The target was the hydrophobic surface binding protein from Piloderma croceum.

Target sequence: MVHFSTTTLVFAALISTGFAIPTRRDVSQVDNDISNIGLAVENLNTVIASIAANGTVGAAGSSDLRSAVIGVENATTVATNDLKNTSPLSDADADTLIQVLQPVAQDVVDTLGELVNTKNVFDSAGGDPAILLGLQELQSDTSDFQAALNAVIPADLNQTVDGINGQVNNAFESALEAFGDENN

Starting minibinder sequence: SNPYLPLTYAERKEVTNVLWPELNKLQELHEEAEAAGDTELAEIYKNIIKEVKAKMQMIADANAQ

Modelled complex:
């Protein structure tokens, strides 16, 4: 039996079927999904900054803001659904995910802070109920994401992820309080 | 009473998704009326916007329960 013939057959079959061999340079689908949340959050921040600079919301600003909120919601939901279909992560894969997650979480915190800093502009437009609804929707989506993330993170990284999630949750609670969300 | 309280979050979100395009269209019409100097029409749109925002507030209150 020719030894190299067996090796050649296996290689050709792998190429023909389009198999994937994970490498350390590949971004997993979930890591890419989290990066896309970051892009959506940056867009939301840009829209808020434009409203703040204009000093008014207007019909166009209101439309842009809703579209940006939906963009964050859609990106977050994609990540959550993919996490729900992901087996528990190795420490190496979880470390990579956390490196992608940390700057996105910081962008969320910064964006919610900018929203709160812009509250007087939204109060003038009478848009507080609409902002409050957007915050509640994003908080709900974030909670679902965090639950799906926690299900795949190795136990030795729980404290690190809890720290990141806690910062995000605190930012949502502060924004909801500023815009008048009251727990009855 | 709050008519949205008996609804699920998903059902409330369906209502929110209908209210947002309505709000945006009313905001456009209000701006057009103001630009035209039609203060009576602008006031009508302002009052309708207030009613839509009151519904949004009731949904937000129900979500917070």

None of these binders was made or assayed; every structure and every effect on binding is a prediction.

## W20T and Q57N

Let's begin with two substitutions, W20T in the binder's first helix and Q57N in its second. Predicted affinity fell sharply. W20 had rested against the target's R66 and A130, and Q57 against its P129. The variant could not be placed reliably on the target, so we have no new contacts to read. Losing the large aromatic ring was a plausible cause, but the two changes could not be separated. The starting design remained our template, the best design so far.

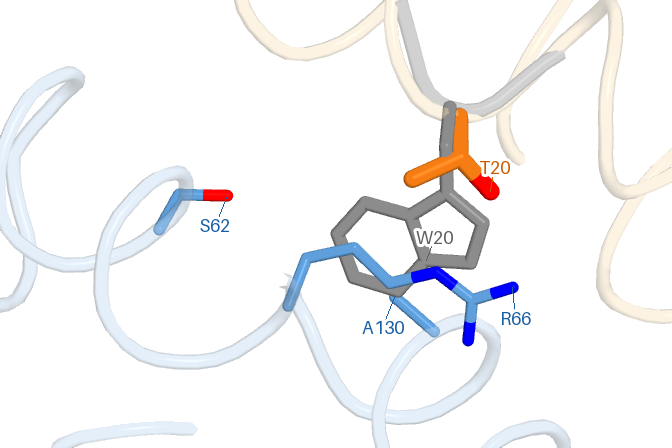
W20T, with the variant overlaid on the starting pose: the old side chain is gray, the new one orange, and target residues S62, R66 and A130 blue. Only one of the repeated predictions is pictured each time, with dashes for its possible hydrogen bonds; the discussion ignores those that don't recur across predictions.

## K13F

Next came K13F, in the first helix, and it was predicted to be severely damaging. The lysine had formed a salt bridge with target E73 and leaned on target E137. Phenylalanine touched both glutamates, but offered neither a charge nor a hydrogen bond, which probably made it a poor partner for this acidic patch.

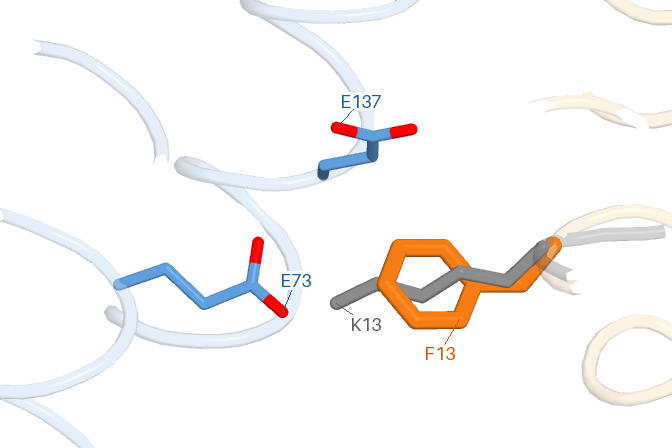
K13F beside target residues E73 and E137.

## T16A and N24I

With T16A and N24I together, predicted affinity rose. Both sat in the first helix. Position 16 only grazed target L133 and E137, before and after. At position 24, asparagine had touched target S63, and isoleucine reached S62 as well. That broader nonpolar contact may have helped, though this pair alone could not settle the credit. The variant became the template.

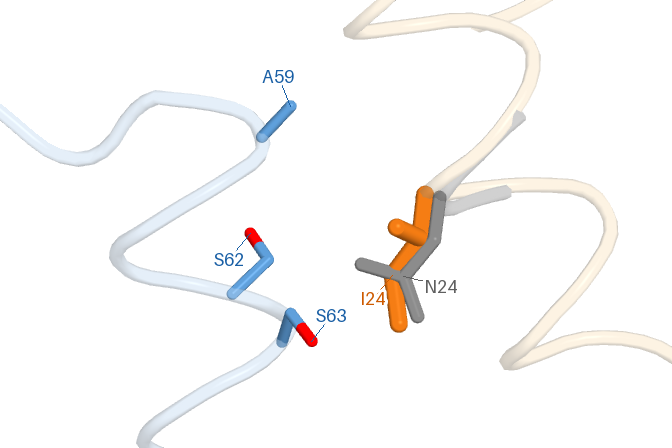
N24I with target residues A59, S62 and S63.

## I24F

What about a ring at the same position? I24F sent predicted affinity steeply down. The phenylalanine met target V57, S62, A125, G127 and A130, but the whole binder shifted. Its Y9 and W20 picked up contacts, while its Q27 and E31 lost their hydrogen bonds to target S62 and A59. The ring was probably too bulky for the original arrangement, and isoleucine stayed.

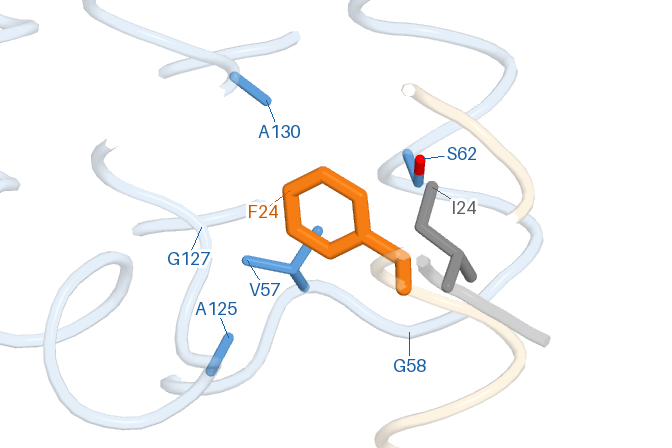
I24F, with the old binder overlaid on the new pose, near target V57, S62, A125, G127 and A130.

## E28D

One helical turn along, E28D was predicted to be tolerated. Glutamate had lain against target A59, and the shorter aspartate hardly reached it. That contact apparently contributed little. With nothing gained, the template kept E28.

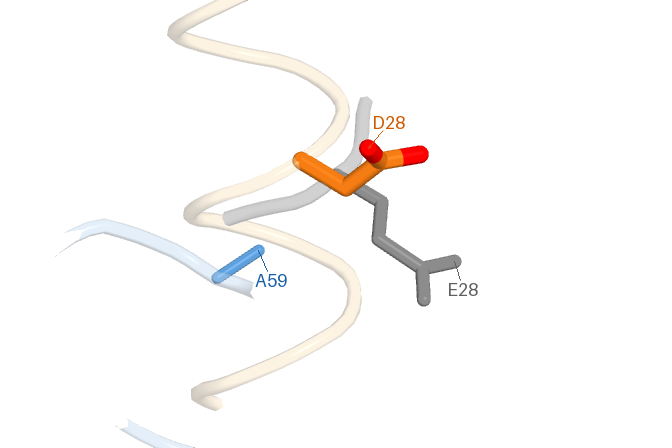
E28D next to target A59.

## W20F

Back at binder position 20, W20F was predicted to be advantageous. Phenylalanine kept the contacts with target R66 and A130 and added L133, while binder E31 settled against target A59. We can infer that the smaller ring fitted better between the arginine's long side chain and those nonpolar residues. F20 was carried forward.

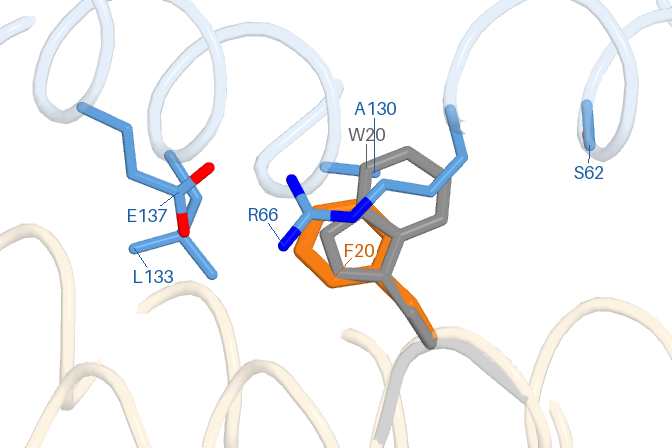
W20F among target residues S62, R66, A130, L133 and E137.

## K53F

Now to the second helix, where K53F raised predicted affinity. Lysine had touched target P129. Phenylalanine instead lay over the target's loop glycines, G126 and G127, and nearby A130. Glycines leave the backbone accessible, so they probably gave the flat ring a good surface to rest on. Binder E31 lost its packing against target A59, but F53 joined I24, A16 and F20 in the template.

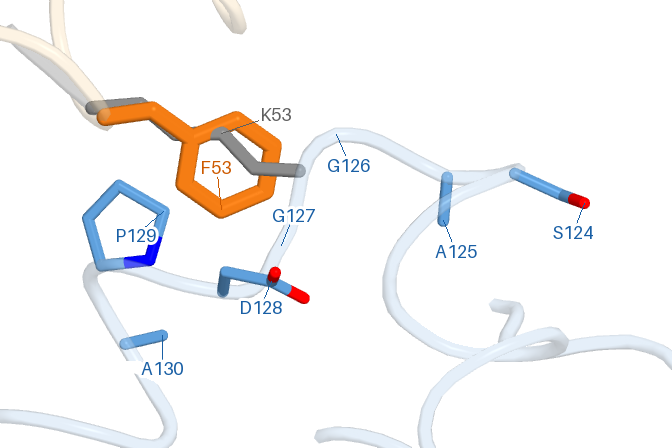
K53F alongside the target segment from S124 to A130.

## Q27N and E31N

Two first-helix side chains were then shortened, by Q27N and E31N, and predicted affinity fell a long way. N27 preserved glutamine's contact with target A59 and its hydrogen bond to target S62. N31, however, lost glutamate's hydrogen bond to the A59 backbone and scarcely touched that residue. This made position 31 the likelier culprit, although neither substitution was examined alone.

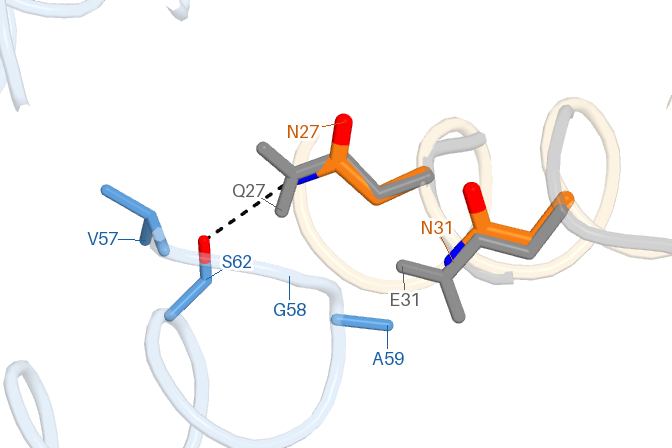
Q27N and E31N with target V57, G58, A59 and S62.

## A16L

A16L left predicted affinity about where it was. Alanine had only brushed target L133 and E137, whereas leucine made real contact with L133. Meanwhile, binder N17 lost its hydrogen bond to target R66. Perhaps the gain and the loss cancelled. The template retained alanine.

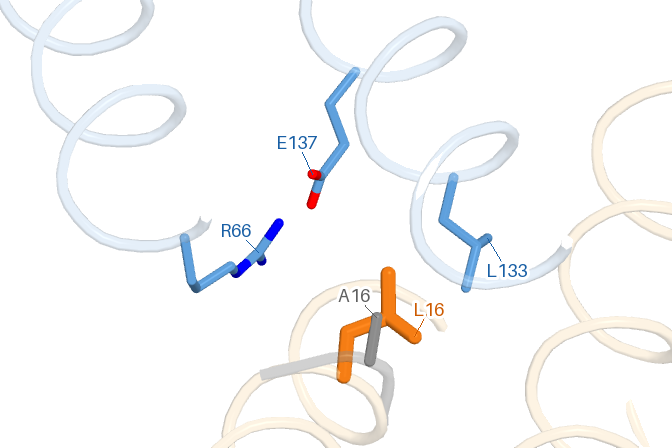
A16L near target R66, L133 and E137.

## F20E and E28V

The combination of F20E and E28V was predicted to be damaging. E20 formed a salt bridge with target R66, but gave up the ring's contacts with target A130 and L133 and brought a negative charge close to target E137. Binder N17 also lost its bond to R66, and V28 made only glancing contact with target A59. Since weakening that A59 contact had been tolerated in E28D, suspicion falls on F20E, though valine may have had its own cost.

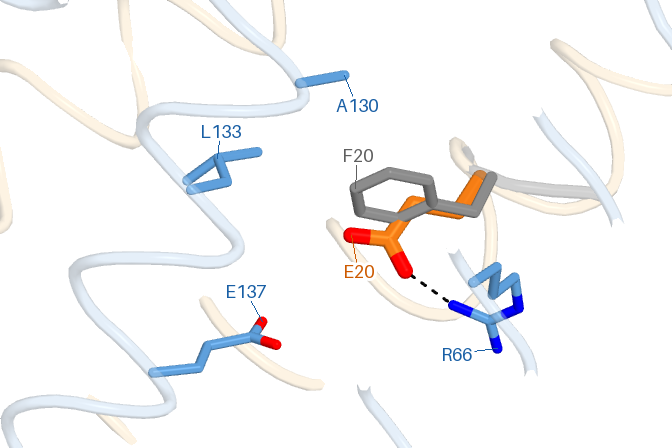
F20E among target R66, A130, L133 and E137.

## N63L

Near the end of the second helix, N63L lowered predicted affinity. Asparagine had both touched target Q136 and hydrogen-bonded to it. Leucine, similar in size, stayed in contact but could not make the bond. The simplest reading is that the pairing of the two amides mattered, and N63 stayed.

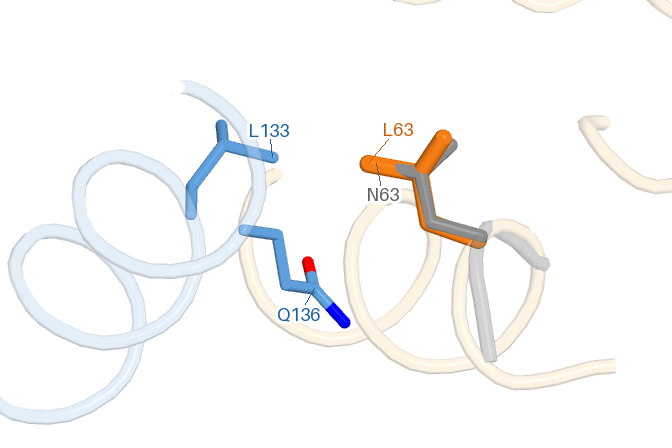
N63L beside target L133 and Q136.

## K13Y

We return to binder position 13 with K13Y, which was predicted to be tolerated. Tyrosine replaced the salt bridge to target E73 with a hydrogen bond, and rested against target E137. Recall how badly phenylalanine fared here, albeit on an earlier template. The two rings differ by just a hydroxyl, which suggests that E73 needed a polar partner, charged or not. The template kept lysine.

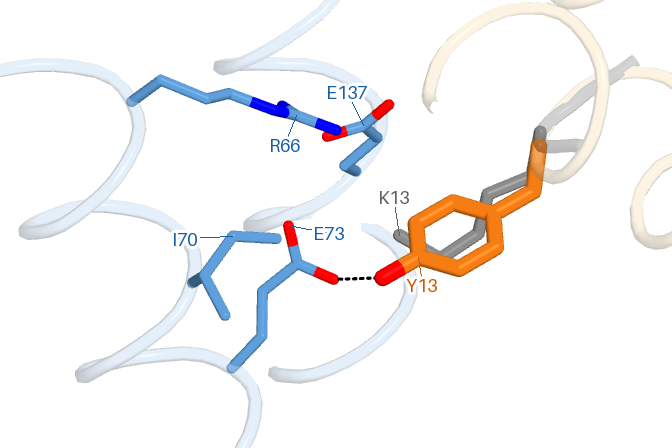
K13Y with target R66, I70, E73 and E137.

## F20Y

Adding a hydroxyl at position 20, through F20Y, made no appreciable difference to predicted affinity. The ring still sat against target R66, A130 and L133, and gained hydrogen bonds to the target backbone at A130 and G134. Those bonds may only have repaid the cost of taking the hydroxyl out of water. F20 remained.

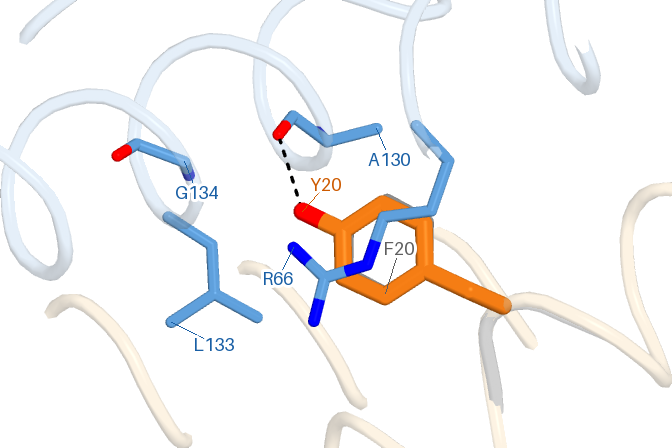
F20Y with target R66, A130, L133 and G134.

## A16T

A16T restored the binder's original threonine, and predicted affinity held steady. Threonine now made contact with target L133, to no evident benefit, so alanine stayed. Notice what this tells us about the earlier pair, T16A and N24I: if position 16 was equally indifferent then, the improvement came from the isoleucine.

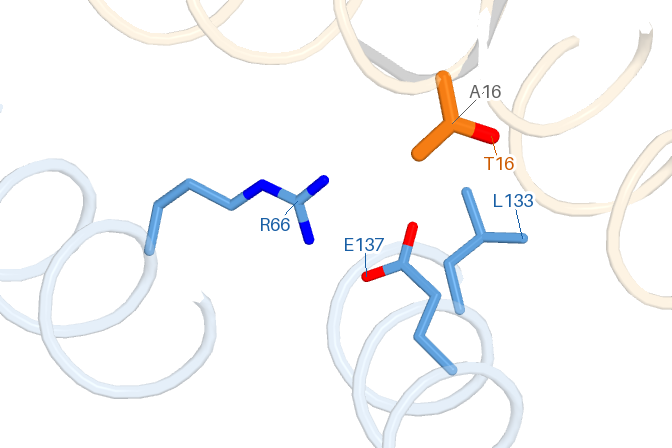
A16T near target R66, L133 and E137.

## Y9W

Early in the first helix, Y9W was predicted to be neutral. Tyrosine had touched target S140, and tryptophan spread across Q136 and E137 as well. The contacts did not explain why the wider footprint brought no gain, and the template was unchanged.

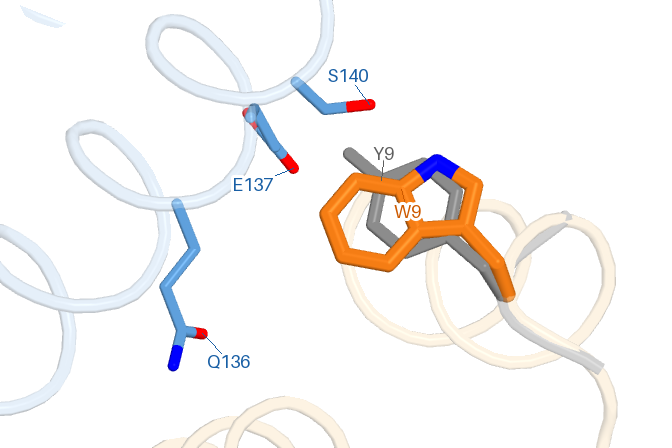
Y9W beside target Q136, E137 and S140.

## Y9R and Q27L

When Y9R was paired with Q27L, predicted affinity stayed roughly level. Arginine traded the contact with target S140 for a hydrogen bond to the backbone of target Q136. Leucine stayed against target A59 but lost the bond to target S62. Either both positions were permissive or their effects offset each other. Neither substitution was kept.

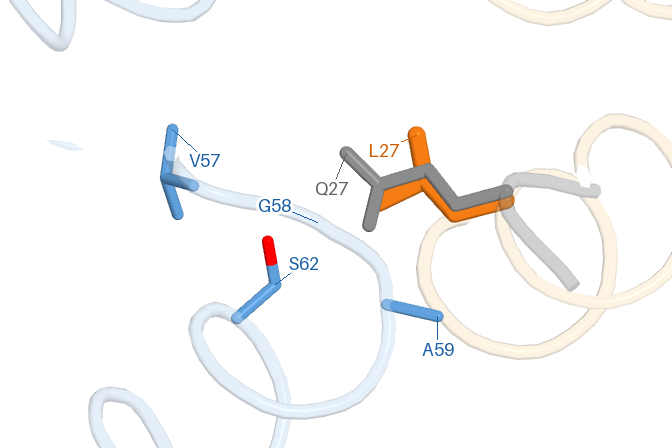
Q27L with target V57, G58, A59 and S62.

## F53Y

In the second helix, F53Y was predicted to be tolerated, without any advantage. Tyrosine covered the same target residues as phenylalanine: G126, G127 and A130. The shared ring seemed to be doing the work, and the template kept F53.

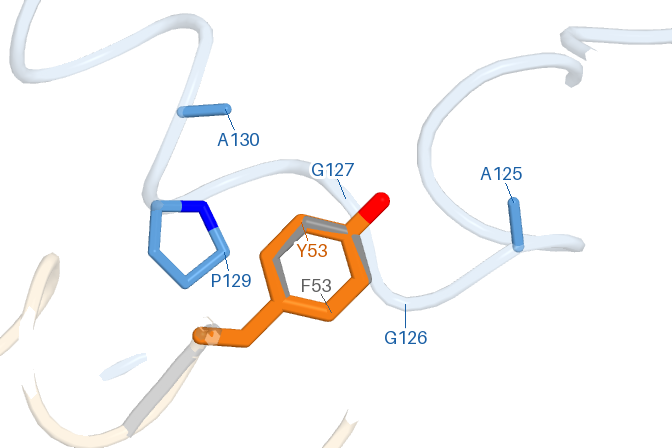
F53Y with target A125, G126, G127, P129 and A130.

## The design and its interface

So the best design of the series carried T16A, W20F, N24I and K53F. Its predicted affinity was far above that of the start, and its interface was modelled with confidence.

Final sequence: SNPYLPLTYAERKEVANVLFPELIKLQELHEEAEAAGDTELAEIYKNIIKEVFAKMQMIADANAQ

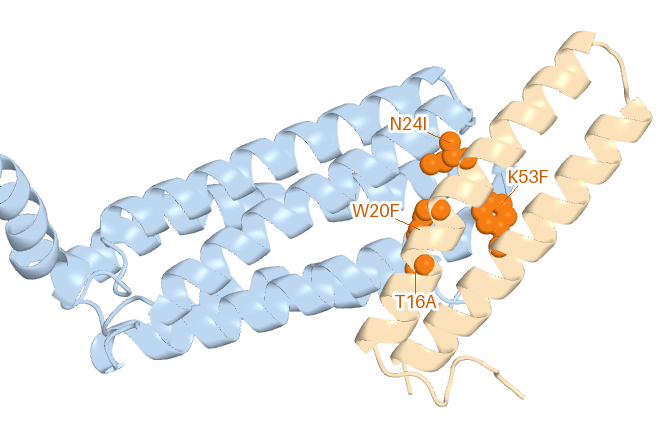
The whole final complex, with the target pale blue, the binder pale orange, and side chains that differ from the start as orange spheres.

What, then, should we offer this target? The predictions favored well-fitted nonpolar side chains at three binder positions. At 20, that meant phenylalanine or tyrosine against target R66, A130 and L133. At 24, it meant isoleucine against target S62 and S63. At 53, either phenylalanine or tyrosine served to cover the target's glycine loop. Binder M56, I59 and A60 extended the modelled nonpolar surface around target L133, though they were never varied.

Around that core, the predictions favored polar partners: lysine or tyrosine at 13 for target E73, asparagine at 63 for target Q136 and, less certainly, glutamate at 31 for the backbone of target A59. Binder positions 9, 16 and 28 accepted the single substitutions tried.

They argued against phenylalanine at 13 or 24, leucine at 63, and shortening 27 and 31 together. Both variants lacking a ring at 20 also lost predicted affinity, although each carried a second substitution. Extra contact alone was no guide: the predictions favored side chains that fitted the existing pose and left the target's E73 and Q136 with polar partners.